Designing a nanobody against a NIPSNAP protein

The surface this nanobody covers, on a NIPSNAP protein from Pseudomonadota, runs from a helix through a loop and onto nearby strands. It mixes charged side chains with hydrophobic ones. Every structure and outcome here comes from computational prediction, and no binding has been measured.

Target sequence: MYVERCTYHCLPDRLPALLDRFRNDTLRLFEKHDFRPLGFFVTEFGQNRPELVYLLAWDSLDQRMAAWQAFRADPEWTVARKKSEEDGFLVDAMSNDILIPTDFSPIR

Starting nanobody: QVQLVESGGGLVQPGRSLRLSCAASGYDFIILRMAWYRQAPGKQRELVASILISGNTNYADSVKGRFTISRDNGKNTVYLQMNSLKPEDTAVYYCNVGRGRYWGQGTQVTVSS

Folding the sequences together gives this model.
């Protein structure tokens, strides 16, 4: 199993709008495209606040590639993204890391 | 193994209420969407209601205003409160997770005088 750590470095004061996009659109589209989230977090302390971090599980990197491709090509996503950014961008940077669980991890 | 266990079905008179429950277990990920479907004799299975983990809901037109879907995210349990039951609501009700990937065994709801 692979775990993808997705990090959105949010612009000042834009975290509520980013979370609203997740609540109203992104979570539904994740379900539509067979995404398997493990958790969603905001950074409480740290130099990169405001920040959203979430973890996704994948069986293979090919599965990951196909799922993200389908998600990004979905017209419902394009509409949701455009609407959420009518008043300006939400994030100034994104990073994605592919992690492998250790043998002592409860998720493996 | 993912398991879905429905409960709360039964025989009731028209105008009465029932509350269905479905507990999901063995699912290692966040359950983004939980749903209730129903199948009447000789008809195709149809969506009754669905709820996202965010609380956003969707209802079939035939049940709007009478049925309420809710979920307890801590227990991975979905509920269907069915008020003002009609004979037309008679069906086997199925719990669903994963866009039709996982189904419960179903619980019978019968509304008759």
């Amino acid at each position: 199993m692979y775990v993808e750590r997705c990090t959105y470095h949010c612009l000042p004061d834009r975290l509520p709008a980013l979370l609203d996009r997740f609540r109203n659109d992104t979570l539904r589209l994740f379900e539509k495209h067979d995404f398997r989230p493990l958790g969603f977090f905001v950074t409480e302390f740290g130099q990169n606040r405001p920040e959203l971090v979430y973890l996704l599980a994948w069986d293979s990197l090919d599965q990951r590639m196909a799922a993200w491709q389908a998600f990004r090509a979905d017209p419902e996503w394009t509409v949701a993204r455009k609407k959420s950014e009518e008043d300006g961008f939400l994030v100034d940077a994104m990073s994605n890391d592919i992690l492998i669980p250790t043998d002592f991890s409860p998720i493996r | 193994q993912v398991q879905l266990v429905e409960s709360g079905g039964g025989l009731v008179q028209p105008g009465r209420s029932l509350r269905l429950s479905c507990a999901a277990s063995g699912y290692d990920f966040i359950i983004l969407r939980m749903a209730w479907y129903r199948q009447a004799p000789g008809k195709q299975r149809e969506l009754v209601a669905s709820i996202l983990i965010s609380g956003n809901t969707n209802y079939a037109d035939s049940v709007k205003g009478r049925f309420t879907i809710s979920r307890d995210n801590g227990k991975n349990t979905v509920y269907l409160q069915m008020n003002s039951l009609k004979p037309e609501d008679t069906a086997v009700y199925y719990c669903n997770v994963g866009r039709g990937r996982y189904w419960g065994q179903g619980t019978q709801v019968t509304v008759s005088s």

Residues are numbered sequentially along each chain, without an antibody numbering scheme. On the target, R23 to E31 form the helical part of the site, D34 to P37 the loop, and L38 to F40 and A57 the strand part. Each candidate is made from, and compared with, the best design so far, called the parent sequence.

What does S54Y do in the binder's CDR2?

Result: Predicted affinity decreases. Binder S54 rests against target R23 and hydrogen bonds to its backbone, whereas the tyrosine candidate cannot be placed reliably. A large ring may not fit so close to the helix.

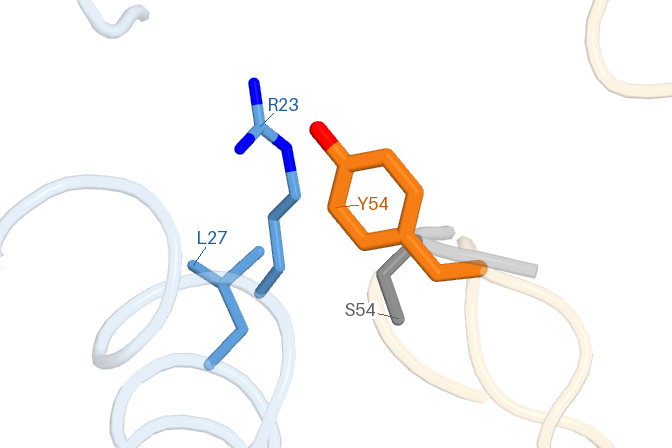
S54Y beside target R23 and L27, with the old side chain gray, the new one orange and target residues blue. Dashes in these pictures mark polar contacts in a single prediction; the text goes by what most predictions agree on, which may be fewer bonds.

How does L32I fare in CDR1?

Result: The candidate is a better predicted binder and becomes the parent sequence. Both side chains lie against target L27, F30, E31 and P37, where the helix meets the loop. The unchanged contacts do not explain the gain, though isoleucine's branch near the backbone may suit this largely hydrophobic spot.

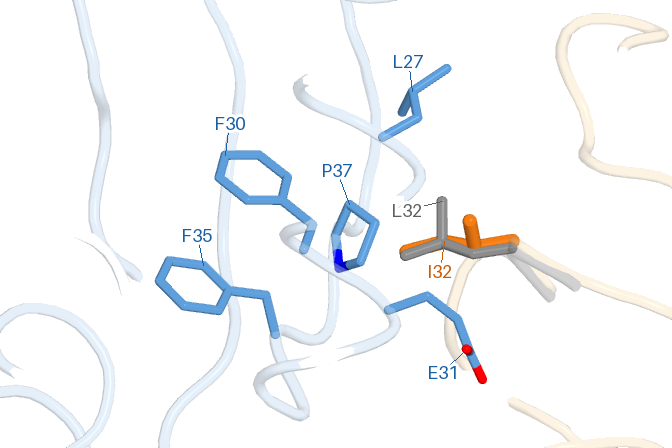
L32I among target L27, F30, E31 and P37.

What follows from I30V, also in CDR1?

Result: Predicted affinity is essentially unchanged, and the parent sequence stays. Valine keeps the backbone-to-backbone hydrogen bond with target P37 and the packing against P37 and L38. It no longer reaches target G39 and F40, which suggests those contacts add little.

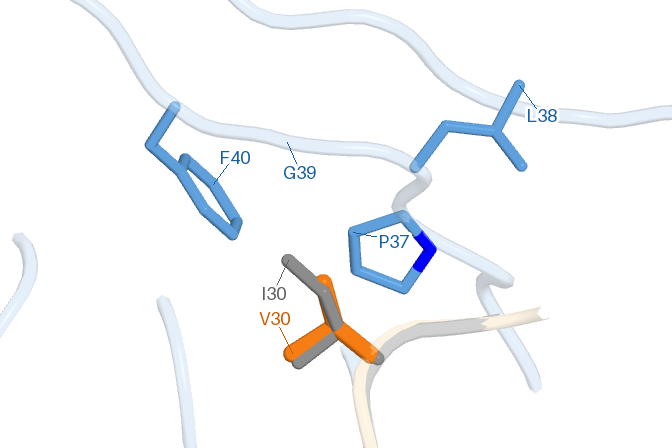
I30V next to target P37, L38, G39 and F40.

How does the CDR1 replacement R33Y compare?

Result: This is a poorer predicted binder. Arginine and tyrosine both lean on target E31, so the contacts alone give no reason. Removing a positive charge near that glutamate may be the cost.

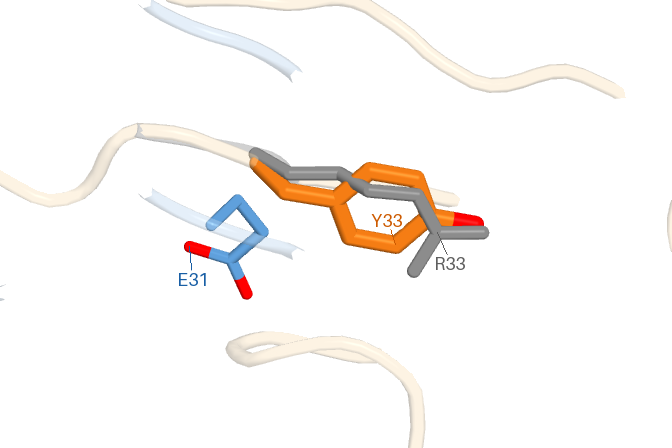
R33Y beside target E31.

What happens when I32V is paired with R99Y in CDR3?

Result: Predicted affinity decreases sharply. In the parent sequence, I32 fills the helix-loop junction, while R99 lies along target E31 and K32 and hydrogen bonds to the K32 backbone. The candidate has no dependable pose, and this pairing cannot show which replacement is responsible.

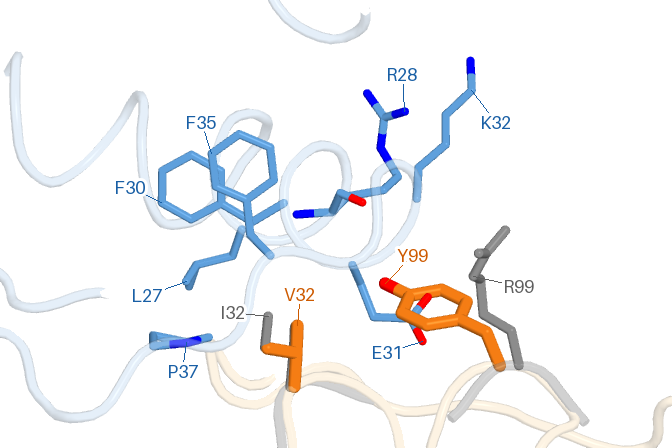
I32V and R99Y overlaid on the parent's pose, near target L27, F30, E31, K32 and P37.

And I32V together with N56Y in CDR2?

Result: The pair makes a much poorer predicted binder, with no trustworthy placement. Valine shortens the side chain that meets target L27, F30, E31 and P37, and tyrosine replaces an asparagine that hydrogen bonds to the target R23 backbone. Valine is a suspect, being common to this candidate and the previous one, but it is not tested alone.

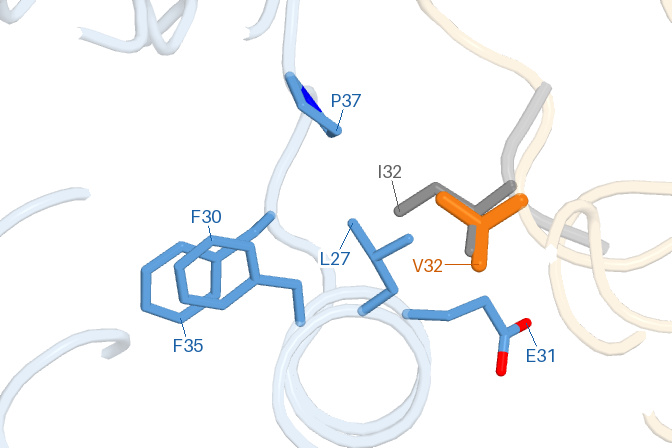
I32V among target L27, F30, E31 and P37.

What is the effect of I32Y alone?

Result: There is a large decrease in predicted affinity. Isoleucine sits between target L27, F30, E31 and P37, while tyrosine leaves the complex without a clear pose. The space is probably too tight for an aromatic ring with a polar tip.

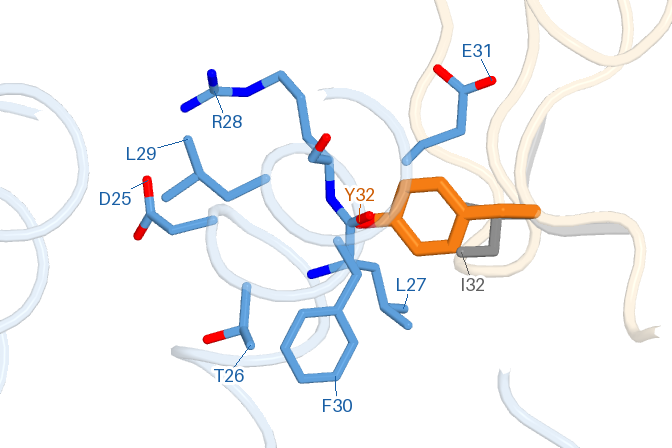
I32Y overlaid on the parent's pose, beside the target stretch from D25 to E31.

What does F29L do in CDR1?

Result: The candidate is a far poorer predicted binder. The ring of binder F29 lies against target R36, L38 and A57, and with leucine the binding position becomes uncertain. Hydrophobicity alone seems insufficient, perhaps because a flat ring covers the arginine and its nonpolar neighbors better.

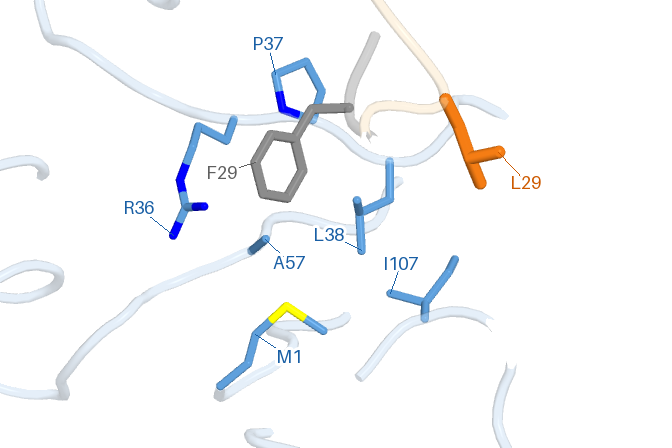
F29L near target R36, P37, L38 and A57.

How does R99Y fare by itself?

Result: Predicted affinity decreases steeply, and no reliable pose emerges. This replacement alone could therefore account for the outcome of its pairing with I32V. Binder R99 runs along target E31 and K32 and bonds to the K32 backbone, a job that its flexible, positive side chain probably does better than a rigid, neutral ring.

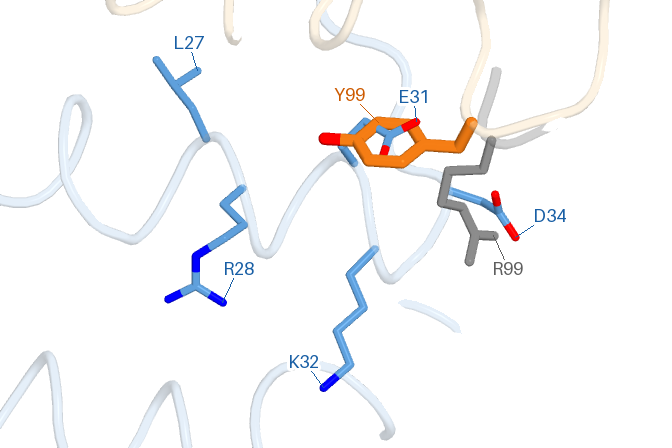
R99Y overlaid on the parent's pose, near target E31, K32 and D34.

What comes of combining I32L with S54I?

Result: Predicted affinity decreases. The restored leucine touches target F30, E31 and P37 but misses L27, and I54 only grazes target R23 and L27. Elsewhere, binder F29 loses target L38 and A57, binder N56 loses its bond to the target R23 backbone, and binder R101 comes near the like-charged target R36. The whole interface appears to shift. Undoing L32I plausibly contributes, but the two effects cannot be separated.

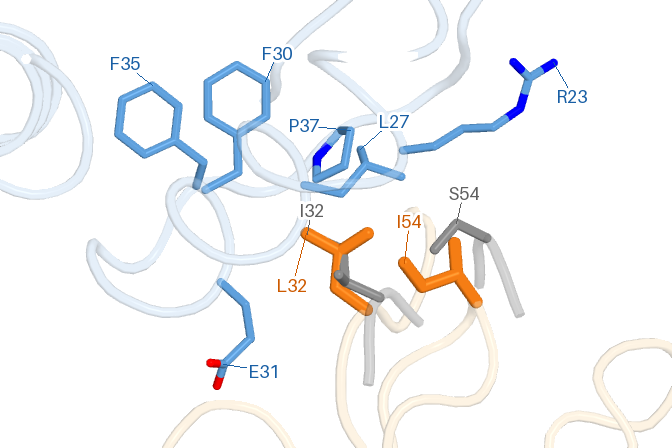
I32L and S54I with target R23, L27, F30, E31 and P37.

How does S54E compare with the parent sequence?

Result: It is a much poorer predicted binder. Serine sits against target R23, and although glutamate could in principle pair with that arginine, the model finds no convincing arrangement. With the tyrosine and isoleucine candidates, this suggests that position 54 needs a small side chain.

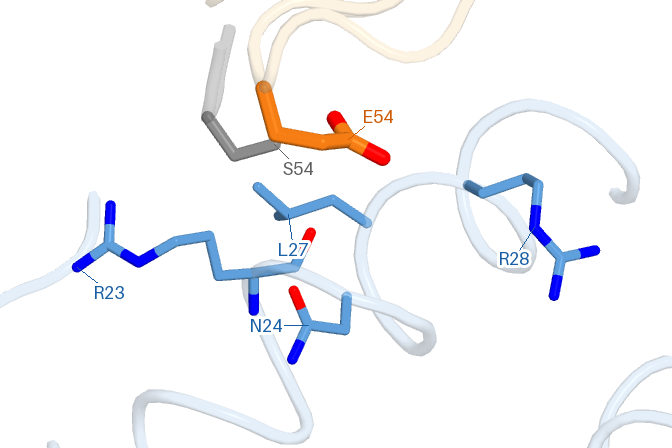
S54E beside target R23, N24, L27 and R28.

What happens with L52Y in CDR2 and G98R in CDR3?

Result: Predicted affinity increases, and both replacements enter the parent sequence. Leucine at binder position 52 meets target R28, while tyrosine spans target L27 as well. Binder G98 scarcely reaches target E31, whereas arginine forms a salt bridge with target D34. Broader cover of the helix and the new charge pair could each help, and neither can be credited alone.

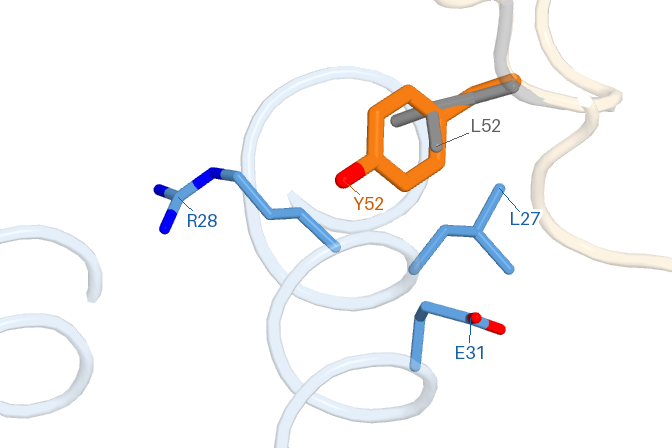
L52Y beside target L27, R28 and E31.

What do F29Y and I30V do together?

Result: They give a better predicted binder and are both carried forward. Tyrosine keeps the ring against target R36, L38 and A57 and adds a hydrogen bond to R36. Valine keeps the backbone bond to target P37 and touches P37, L38 and F40, but not G39. Binder Y52 loses contact with target L27. I30V was neutral earlier, which points toward tyrosine, although that comparison used a different parent sequence.

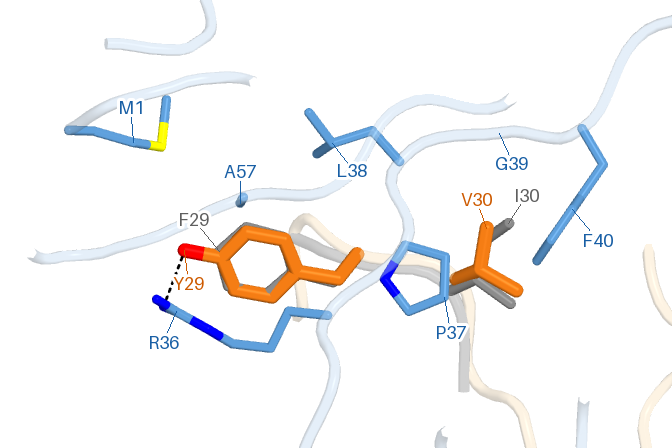
F29Y and I30V along target R36 to F40 and A57.

What is the effect of N56I?

Result: Predicted affinity holds about level, so asparagine stays. Binder N56 now hydrogen bonds to target N24, while isoleucine only brushes target R23 and N24. That bond seems dispensable, perhaps because water can satisfy the same polar groups.

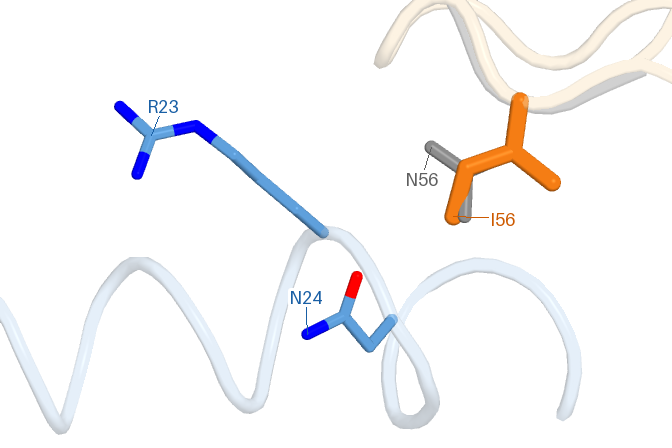
N56I near target R23 and N24.

How does R33Y fare in the current parent sequence?

Result: This time it is an equivalent predicted binder, and it is not adopted. Either side chain touches target E31, but in the tyrosine candidate binder R98 gains a salt bridge with E31. That arginine, absent when R33Y was first tried, may make up for the lost charge.

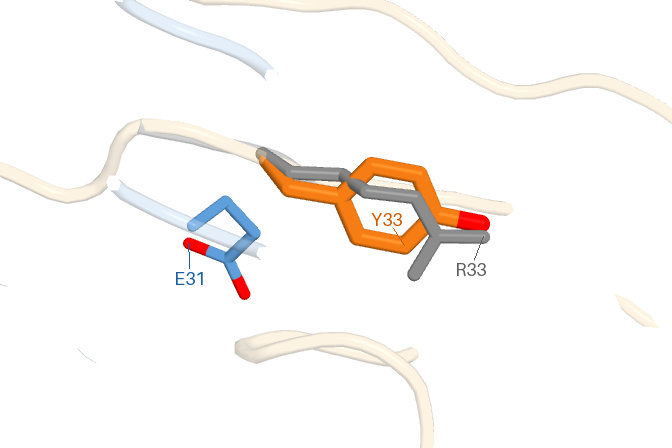
R33Y next to target E31.

What follows from I32M with N56H?

Result: Predicted affinity decreases greatly, and the pose cannot be trusted. The parent's I32 contacts target L27, F30, E31 and P37, and its N56 bonds to target N24. Since position 56 tolerates isoleucine, the long, flexible methionine is the likelier cause, though histidine cannot be ruled out.

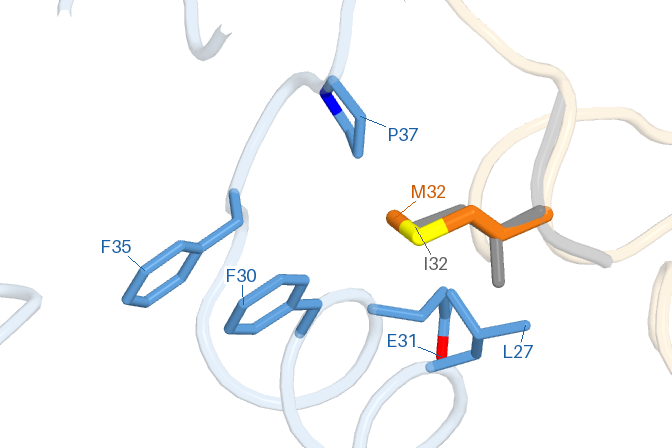
I32M among target L27, F30, E31 and P37.

What does D28P do in CDR1?

Result: The candidate is a better predicted binder and becomes the parent sequence. Aspartate and proline both make only glancing contact with target L38, and binder Y29 loses its hydrogen bond to target R36, so the contacts do not account for the gain. Proline may stiffen CDR1 in a useful shape. The tyrosine's hydrogen bond appears not to be essential.

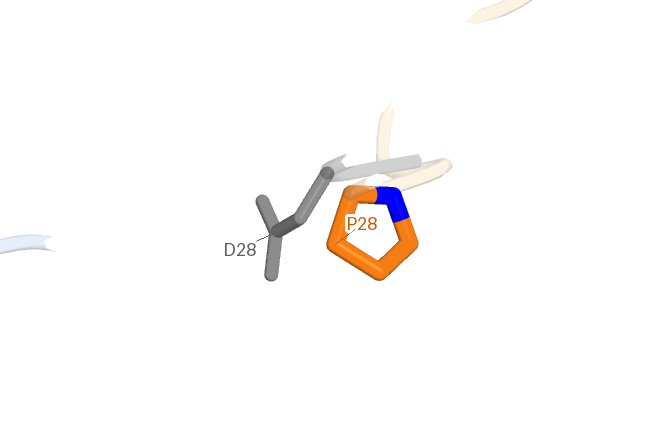
D28P in the binder, with no target residue close enough to be drawn.

How does Y29V compare?

Result: It causes a large decrease in predicted affinity. Tyrosine covers target R36, L38 and A57, while the valine candidate has no credible pose. As with leucine here, a smaller aliphatic side chain seems unable to stand in for the ring.

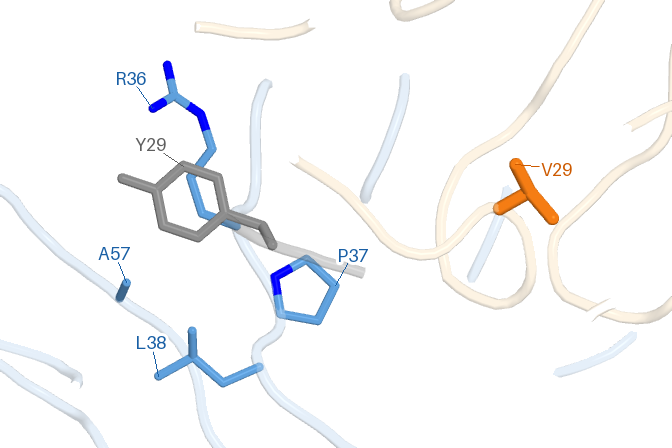
Y29V overlaid on the parent's pose, near target R36, P37, L38 and A57.

The best design overall carries D28P, F29Y, I30V, L32I, L52Y and G98R. It is a far better predicted binder than the starting nanobody, and its interface is modelled with confidence.

Final nanobody: QVQLVESGGGLVQPGRSLRLSCAASGYPYVIIRMAWYRQAPGKQRELVASIYISGNTNYADSVKGRFTISRDNGKNTVYLQMNSLKPEDTAVYYCNVRRGRYWGQGTQVTVSS

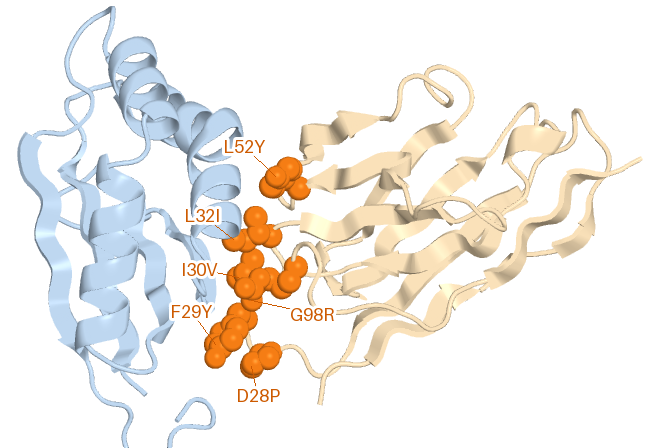
The final complex, with the target pale blue, the binder pale orange and the side chains that differ from the start as orange spheres.

What does this target want from a binder?

The predictions favor an interface built on CDR1. Binder position 29 needs an aromatic ring over target R36, L38 and A57, and position 32 does best with isoleucine against target L27, F30, E31 and P37. Between them, valine or isoleucine at binder position 30 keeps a backbone bond to target P37. Proline is favored at position 28, possibly for loop shape.

Along the target helix, the predictions favor a small serine at binder position 54 beside target R23. Near target E31 and D34 they favor positive charge, particularly binder R99. Binder Y52 on target R28 and binder R98 bridging to target D34 are favored as a pair, although binder R98 and R101 both end up near the like-charged target R36. Position 56 accepts isoleucine, and position 33 accepts tyrosine in the later design that has R98.

The changes to avoid, on these predictions, are an aliphatic side chain at binder position 29, a larger residue at 54, and tyrosine at 32 or 99. Valine and methionine at 32 are also suspect, though each appears only alongside another replacement.